The target was a DUF7718 family protein from Actinomycetes.

Target sequence: MSGQTTPEAQYKPPPESACDVQVLPIELTETDRLHIRMAIYRGKIVDFAIMQLSVRDDGEEVHVARIDCCHGTVHRHQYDRRGRDVYERREIVAIPATDGWEVVDAAYAEASETMFNEWEENLRRWRQ

Starting minibinder sequence: MTKKEYLLRSFVQFLKNFKKPGMRVLRKVLKFFKKPFTKYMPEEEAEKLTAAVEKFFKTGKGVTHTFEAEGDKYRLTLEKGSAELEKLN

A model of the two together, with the target as the first chain:
Amino acid sequence: MSGQTTPEAQYKPPPESACDVQVLPIELTETDRLHIRMAIYRGKIVDFAIMQLSVRDDGEEVHVARIDCCHGTVHRHQYDRRGRDVYERREIVAIPATDGWEVVDAAYAEASETMFNEWEENLRRWRQ
Amino acid sequence: MTKKEYLLRSFVQFLKNFKKPGMRVLRKVLKFFKKPFTKYMPEEEAEKLTAAVEKFFKTGKGVTHTFEAEGDKYRLTLEKGSAELEKLN
Repeated sequence: MSGQTTPEAQYKPPPESACDVQVLPIELTETDRLHIRMAIYRGKIVDFAIMQLSVRDDGEEVHVARIDCCHGTVHRHQYDRRGRDVYERREIVAIPATDGWEVVDAAYAEASETMFNEWEENLRRWRQ
Repeated sequence: MTKKEYLLRSFVQFLKNFKKPGMRVLRKVLKFFKKPFTKYMPEEEAEKLTAAVEKFFKTGKGVTHTFEAEGDKYRLTLEKGSAELEKLN
């Protein structure tokens, strides 16, 4: 009967057990920080999440913004004061199912720069 | 504390916790820091600072590196098992 295989699915990074996972906390101010998590395989970043966090006056830590690459795209979240993602997962770039790690590695460089340069504007948007 | 001081503290904290994940990981992290450093020092100085760190981890030999950022002078001292940043002025 048909020899049809399933179509190629979403990009899947190498298993975490095959990667060096590095977490890099970056303080921006007394109350603001970036939390960078990267998975590195053969010298390339194959998965990442860059999260902007802020500590409120009551000591609660809130999520302000994030760029990550789960679900087959590099995408951006912008949170509001209620924790809702007002960008509704804004796509930056699609990750090819095959050889997608080169797209992810290049996207990490741009994403980390974006978050470091734009964190104050992200916080302003969060406050709105 | 100033934004520069928070960045430098994050850098030193990374160096204190970094234990042989490999030069490939180190290089990715140093590349990240280089760009933010250029907000507080010339690009040439950021290159020298990150190169001094890379040299320490590559050779295993202690390194002392002085640099300036926003008019302040610092000394970074890297030894086996320790990283210290001292403000000189």

All structures and changes in binding described here were computed from modelled interfaces, and none was measured.

The first round tested S10D: a far worse binder, by prediction, so the starting design remained the reference, the best design so far. In the binder's first helix, Ser10 had rested against target Ile26 and hydrogen-bonded to the backbone of Glu27. Aspartate kept both interactions but also pressed against Glu27. The likely cost was a larger, negatively charged side chain in a close-fitting spot beside an acidic residue.

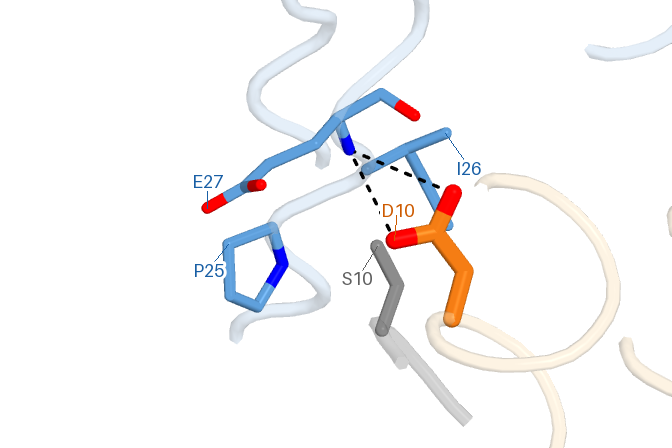
S10D beside target Pro25, Ile26 and Glu27, with the old side chain in gray, the new one in orange and the target residues in blue. Each close-up shows one of several predicted models, with close polar atoms joined by dashes; only those that persist from model to model count as bonds in the text.

What S10Y+K35Y produced in the second round was much weaker predicted binding. The substitutions replaced the binder's small Ser10 with a bulky ring and removed Lys35, which had formed a salt bridge from the second helix to target Glu113. The variant could not be placed reliably on the target, so crowding at position 10 was only a plausible explanation.

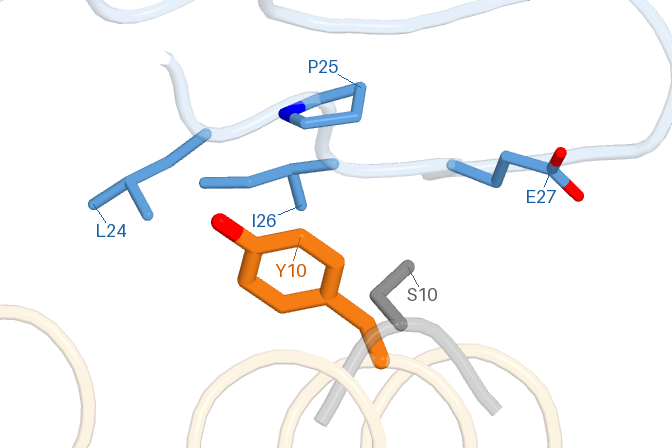
S10Y with target Leu24, Pro25, Ile26 and Glu27.

The computed verdict on binding for Y6R+K28H, in the third round: greatly worsened. Binder Tyr6 had lain along the target from Glu27 to Glu30, hydrogen-bonding to the Glu30 backbone. Arginine paired with Glu27 and touched Thr29 but covered less of that stretch. At binder position 28, histidine traded lysine's salt bridge with target Asp105 for a hydrogen bond to the Gly43 backbone. Either exchange could have been costly.

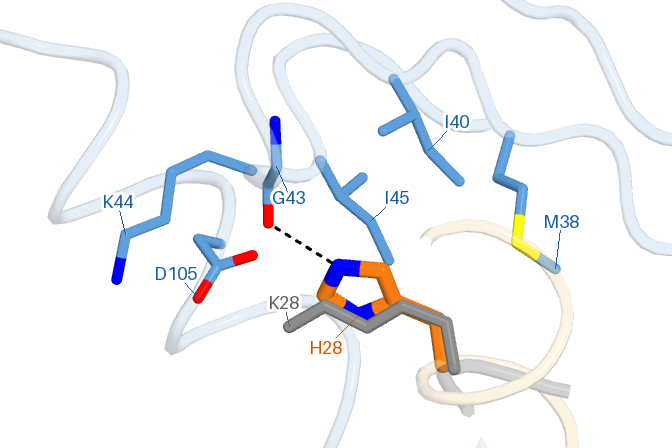
K28H among target residues including Ile40, Gly43, Ile45 and Asp105.

In the fourth round, Q13W+P21V seemed to enhance predicted affinity, and the variant became the reference. Neither original residue had made a lasting contact. Now binder Trp13 lay against target Pro25, while binder Val21, in the loop after the first helix, met target Asp20 and Ile40. Nearby, binder Asn17 and Lys19 gained hydrogen bonds to the target strand bearing Gln22. Both new side chains probably buried additional nonpolar surface, although their contributions could not be separated.

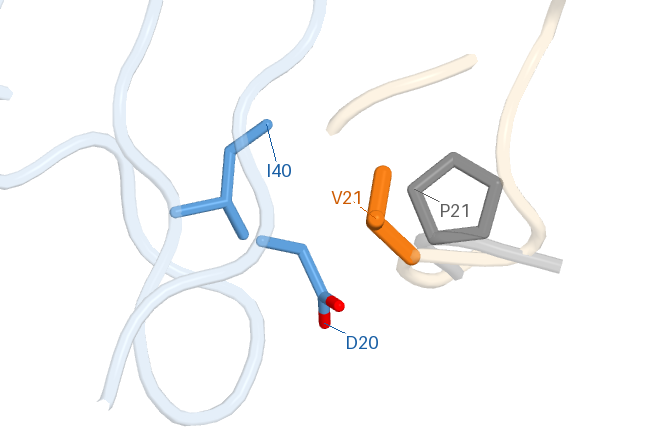
P21V near target Asp20 and Ile40, with the old binder laid onto the new pose.

With Y6R+R9M+V29M+F32R engineered into the binder in the fifth round, the target was predicted to find it a far looser partner. No dependable bound arrangement emerged. In the reference, binder Tyr6 had covered the target loop around Glu30, Arg9 had paired with target Glu27, and Val29 had touched target Met38. Binder Phe32 had nestled among target Ile26, Ser112 and Phe116, a largely nonpolar site presumably ill suited to arginine, though no single substitution could be blamed.

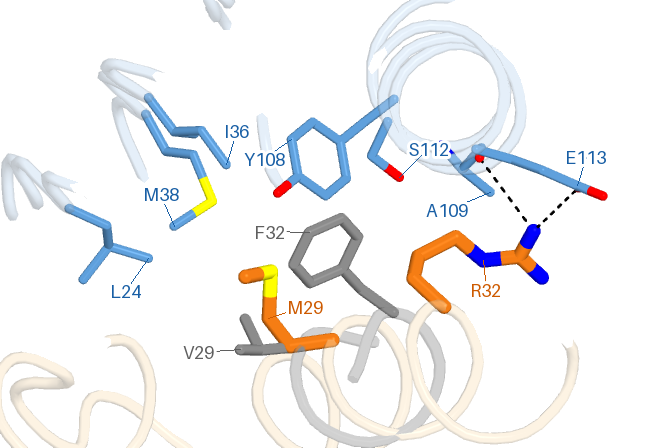
F32R and V29M with target residues including Leu24, Ile36, Met38 and Ser112.

For K19Y, in the sixth round, modelled binding to the target was about steady, and the reference was kept. Binder Lys19 had touched target Val21 and hydrogen-bonded to its backbone and to Gln22, whereas tyrosine found no regular partner. Meanwhile, binder Phe18 settled against target Gln22 and Val23, and binder Trp13 reached target Leu24. This region appeared able to exchange one set of contacts for another at little cost.

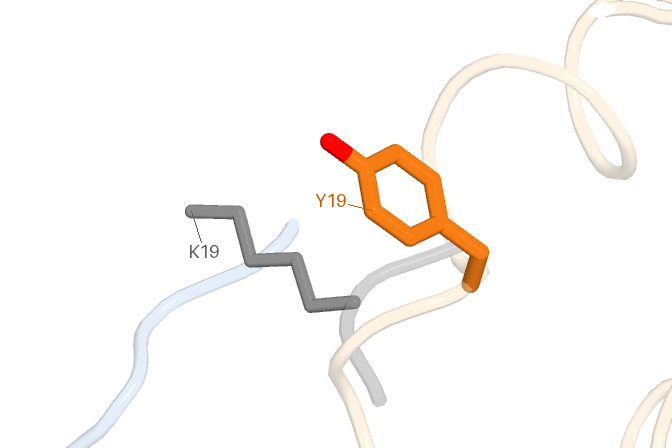
K19Y with the old binder laid onto the new pose and no target residue near enough to draw.

The seventh round brought K3Q+Y6Q+N17D+K39R: a much worse binder in the model. Binder Gln3 lost lysine's salt bridge to target Glu120, and Asp17 only grazed the target strand where asparagine had made a backbone hydrogen bond. Binder Gln6 retained tyrosine's neighbours without its broad ring, while Arg39 leaned on target Phe116. Reduced aromatic coverage and a less positive charge facing an acidic target may both have contributed.

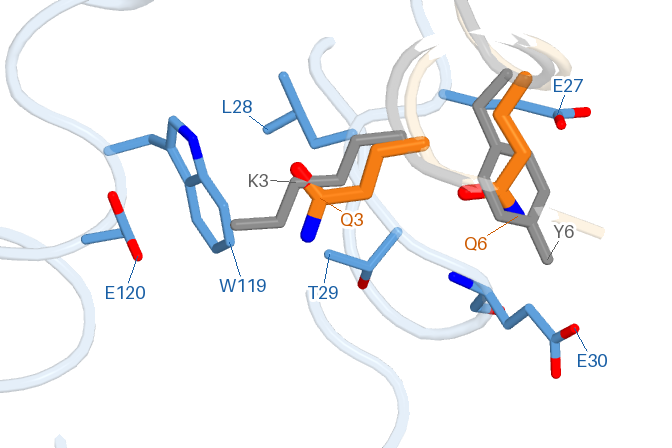
Y6Q and K3Q with target Glu27 through Glu30, Trp119 and Glu120.

What F33S produced in the eighth round was far weaker computed binding. Phe33, in the binder's second helix, had sat against target Leu24 and Ile26, and with serine there the model found no convincing way to seat the binder. Because the substitution came alone, the loss could be assigned to this position. A small hydroxyl group presumably could not replace a ring covering those aliphatic side chains.

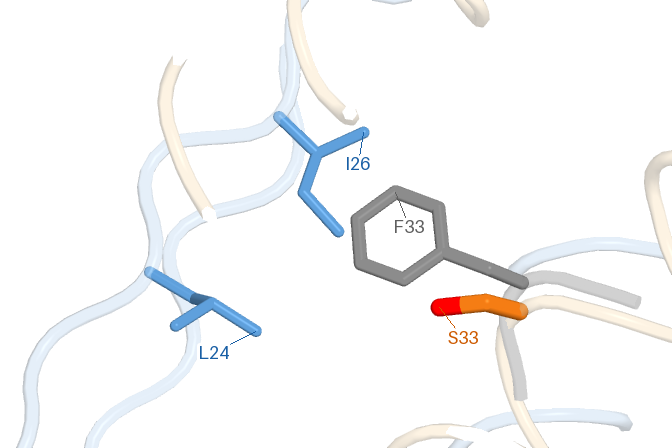
F33S opposite target Leu24 and Ile26.

In the ninth round, the predicted verdict on binding for R9N+F18M+V29I+F32L was essentially steady, and none of the substitutions was carried forward. Binder Asn9 gave up the salt bridge to target Glu27, and Met18, like phenylalanine before it, merely brushed target Gln22. Binder Ile29 still met target Met38, while Leu32 held target Ser112 and Phe116 but no longer Ile26. Conservative hydrophobic replacements thus seemed tolerable and the salt bridge dispensable, although gains and losses might have cancelled.

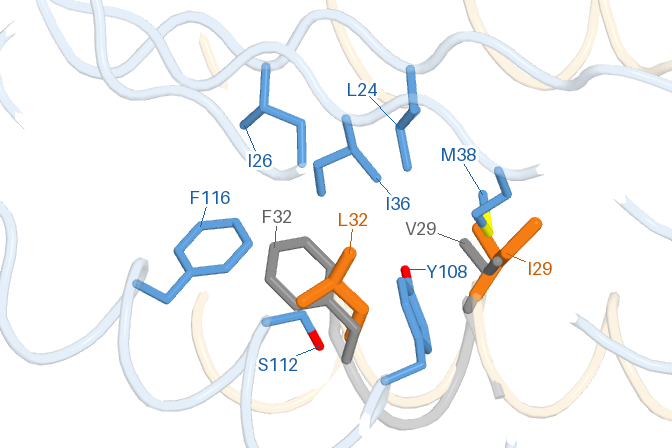
F32L and V29I with target residues including Ile26, Met38, Ser112 and Phe116.

L7I+K19L+V25L+F32L, in the tenth round, appeared to diminish predicted affinity sharply. The resulting complex was too uncertain for its contacts to explain why. Previously, binder Leu7 had only skimmed target Glu27, and Val25 had rested on target Ile40. Since the binder had already tolerated Leu32 and the loss of Lys19 in other settings, suspicion fell on the altered shapes at positions 7 and 25, or on the combination.

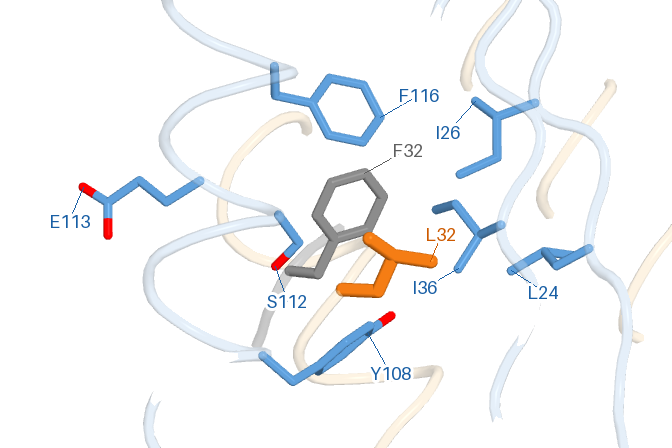
F32L amid target residues including Leu24, Ile26, Ser112 and Phe116.

Once R24M+F33V was built into the binder in the eleventh round, the target was expected to find it a much looser partner. The model settled on no trustworthy placement. Methionine could not preserve the salt bridge from binder Arg24 to target Asp105, and valine offered less reach than binder Phe33 toward target Leu24 and Ile26. Taken with F33S, this suggested that position 33 needed size as well as hydrophobicity.

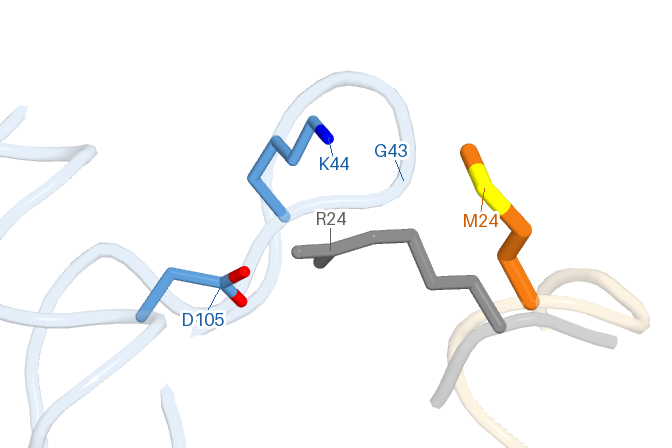
R24M beside target Gly43, Lys44 and Asp105.

For S10F+K19E+F33W+K35A, in the twelfth round, computed binding was far lower, and no reliable interface was available to inspect. The binder had received larger rings at positions 10 and 33, both of which had adjoined target Ile26, so overcrowding was a reasonable inference. It had also lost the lysines that engaged target Val21 and Glu113, leaving the cause unresolved.

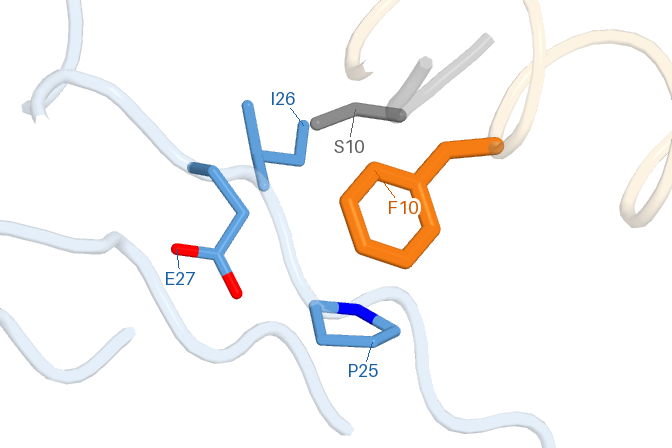
S10F next to target Pro25, Ile26 and Glu27.

The modelled verdict on binding for K3R, in the thirteenth round: improved. This variant became the reference. Near the start of the binder's first helix, Lys3 had formed a salt bridge with target Glu120. Arginine preserved it and also lay against target Trp119. A flat guanidinium group can pair with a carboxylate while resting on an aromatic ring, which probably accounted for the gain.

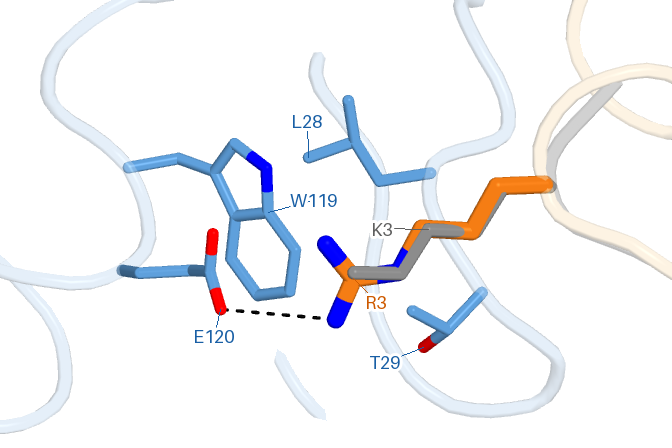
K3R with target Leu28, Thr29, Trp119 and Glu120.

In the fourteenth round, K35N+K39L seemed to leave predicted affinity intact, and the reference stood. Binder Asn35 replaced the salt bridge to target Glu113 with a hydrogen bond to Asn117. Binder Leu39 touched target Phe116 as lysine had. One polar contact apparently stood in for another, and position 39 may have needed only a stretch of hydrocarbon against the ring.

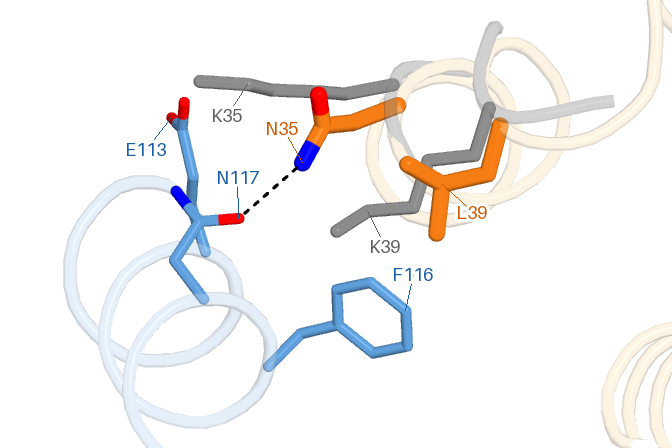
K35N and K39L facing target Glu113, Phe116 and Asn117.

With R24S introduced in the fifteenth round, the target was predicted to find the binder a practically unchanged partner, so the reference kept its arginine. Binder Arg24 had formed a salt bridge with target Asp105 while lying against the positively charged Lys44. Serine made only a glancing contact with target Gly43. Removing an attraction and a repulsion together plausibly left little net effect.

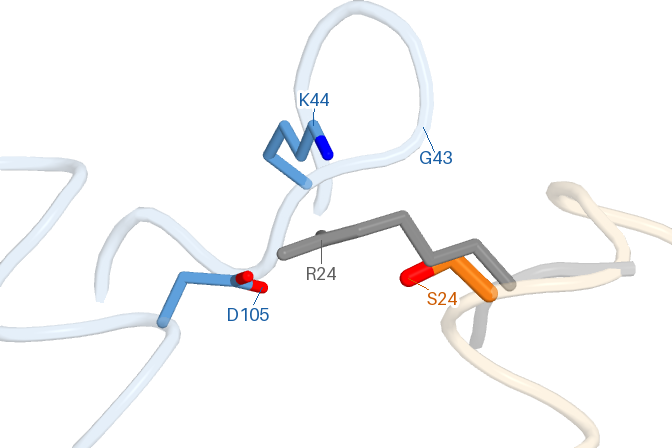
R24S near target Gly43, Lys44 and Asp105.

For W13R+V21G, in the sixteenth round, predicted binding was lower. Binder Arg13 formed a salt bridge with target Glu27 in place of tryptophan's contact with Pro25. Binder Gly21 had no side chain to offer target Asp20 and Ile40, and binder Lys19 lost its hold on target Val21. The new charge pair apparently failed to repay the lost packing, in keeping with the fourth round, and glycine may also have loosened the loop.

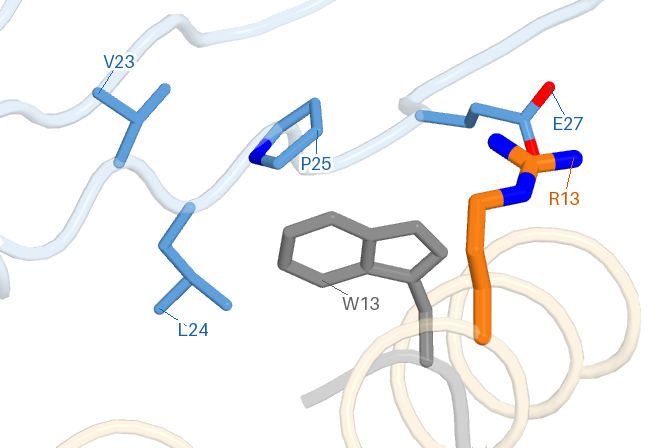
W13R with target Val23, Leu24, Pro25 and Glu27.

The seventeenth round tested R24S+K31R+P36A+K48E: a better binder by prediction, and the new reference. Where binder Lys31 had lacked a stable partner, arginine lay against target Ala109 and formed a salt bridge with Glu113. Binder Ala36 kept proline's contact with target Phe116 and may have favored a more regular helix. Ser24 again shed the binder's contact with target Asp105, and binder position 48, in the third helix, remained outside the interface. Arg31 and Ala36 were the likeliest contributors, but neither was tested alone.

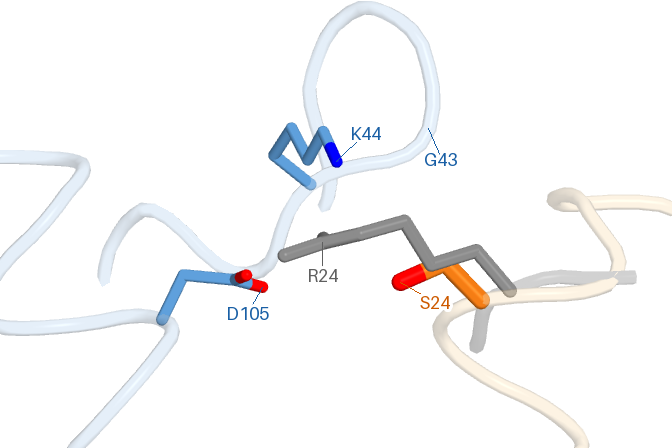
R24S alongside target Gly43, Lys44 and Asp105.

That variant was the best design overall. It carried K3R+Q13W+P21V+R24S+K31R+P36A+K48E, had a confidently modelled interface and was predicted to bind far better than the starting design.

Final sequence: MTRKEYLLRSFVWFLKNFKKVGMSVLRKVLRFFKKAFTKYMPEEEAEELTAAVEKFFKTGKGVTHTFEAEGDKYRLTLEKGSAELEKLN

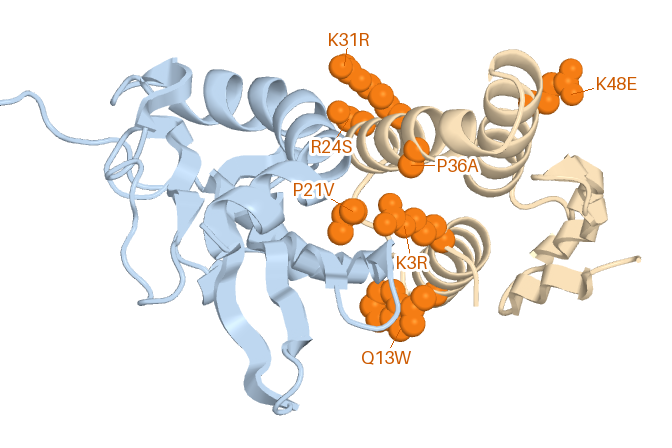
The whole final complex, with the target in pale blue, the binder in pale orange and the side chains that differ from the start as orange spheres.

The predictions favored a binder that covered target Leu24, Ile26 and Phe116 with well-fitted hydrophobic side chains, supplied here by Phe14, Phe32 and Phe33. The evidence was clearest for binder Phe33, whereas leucine could serve at position 32 in one combination and Phe14 was never varied. Beside this patch, the model preferred a small, neutral serine at binder position 10, hydrogen-bonded to the backbone of target Glu27. Binder Tyr6 also seemed worth keeping, although it was only ever replaced alongside other residues.

Around that centre, the favored binder had Trp13 against target Pro25, Val21 against target Ile40, and Arg3 engaging both target Trp119 and Glu120. Its Lys28 and Arg31 faced the acidic target residues Asp105 and Glu113, while its positions 9, 19, 24, 35 and 39 allowed some latitude. The predictions argued against bulk or negative charge at binder position 10, against shrinking Phe33 and, less directly, against putting charge into the hydrophobic centre or trading broad packing for an extra salt bridge.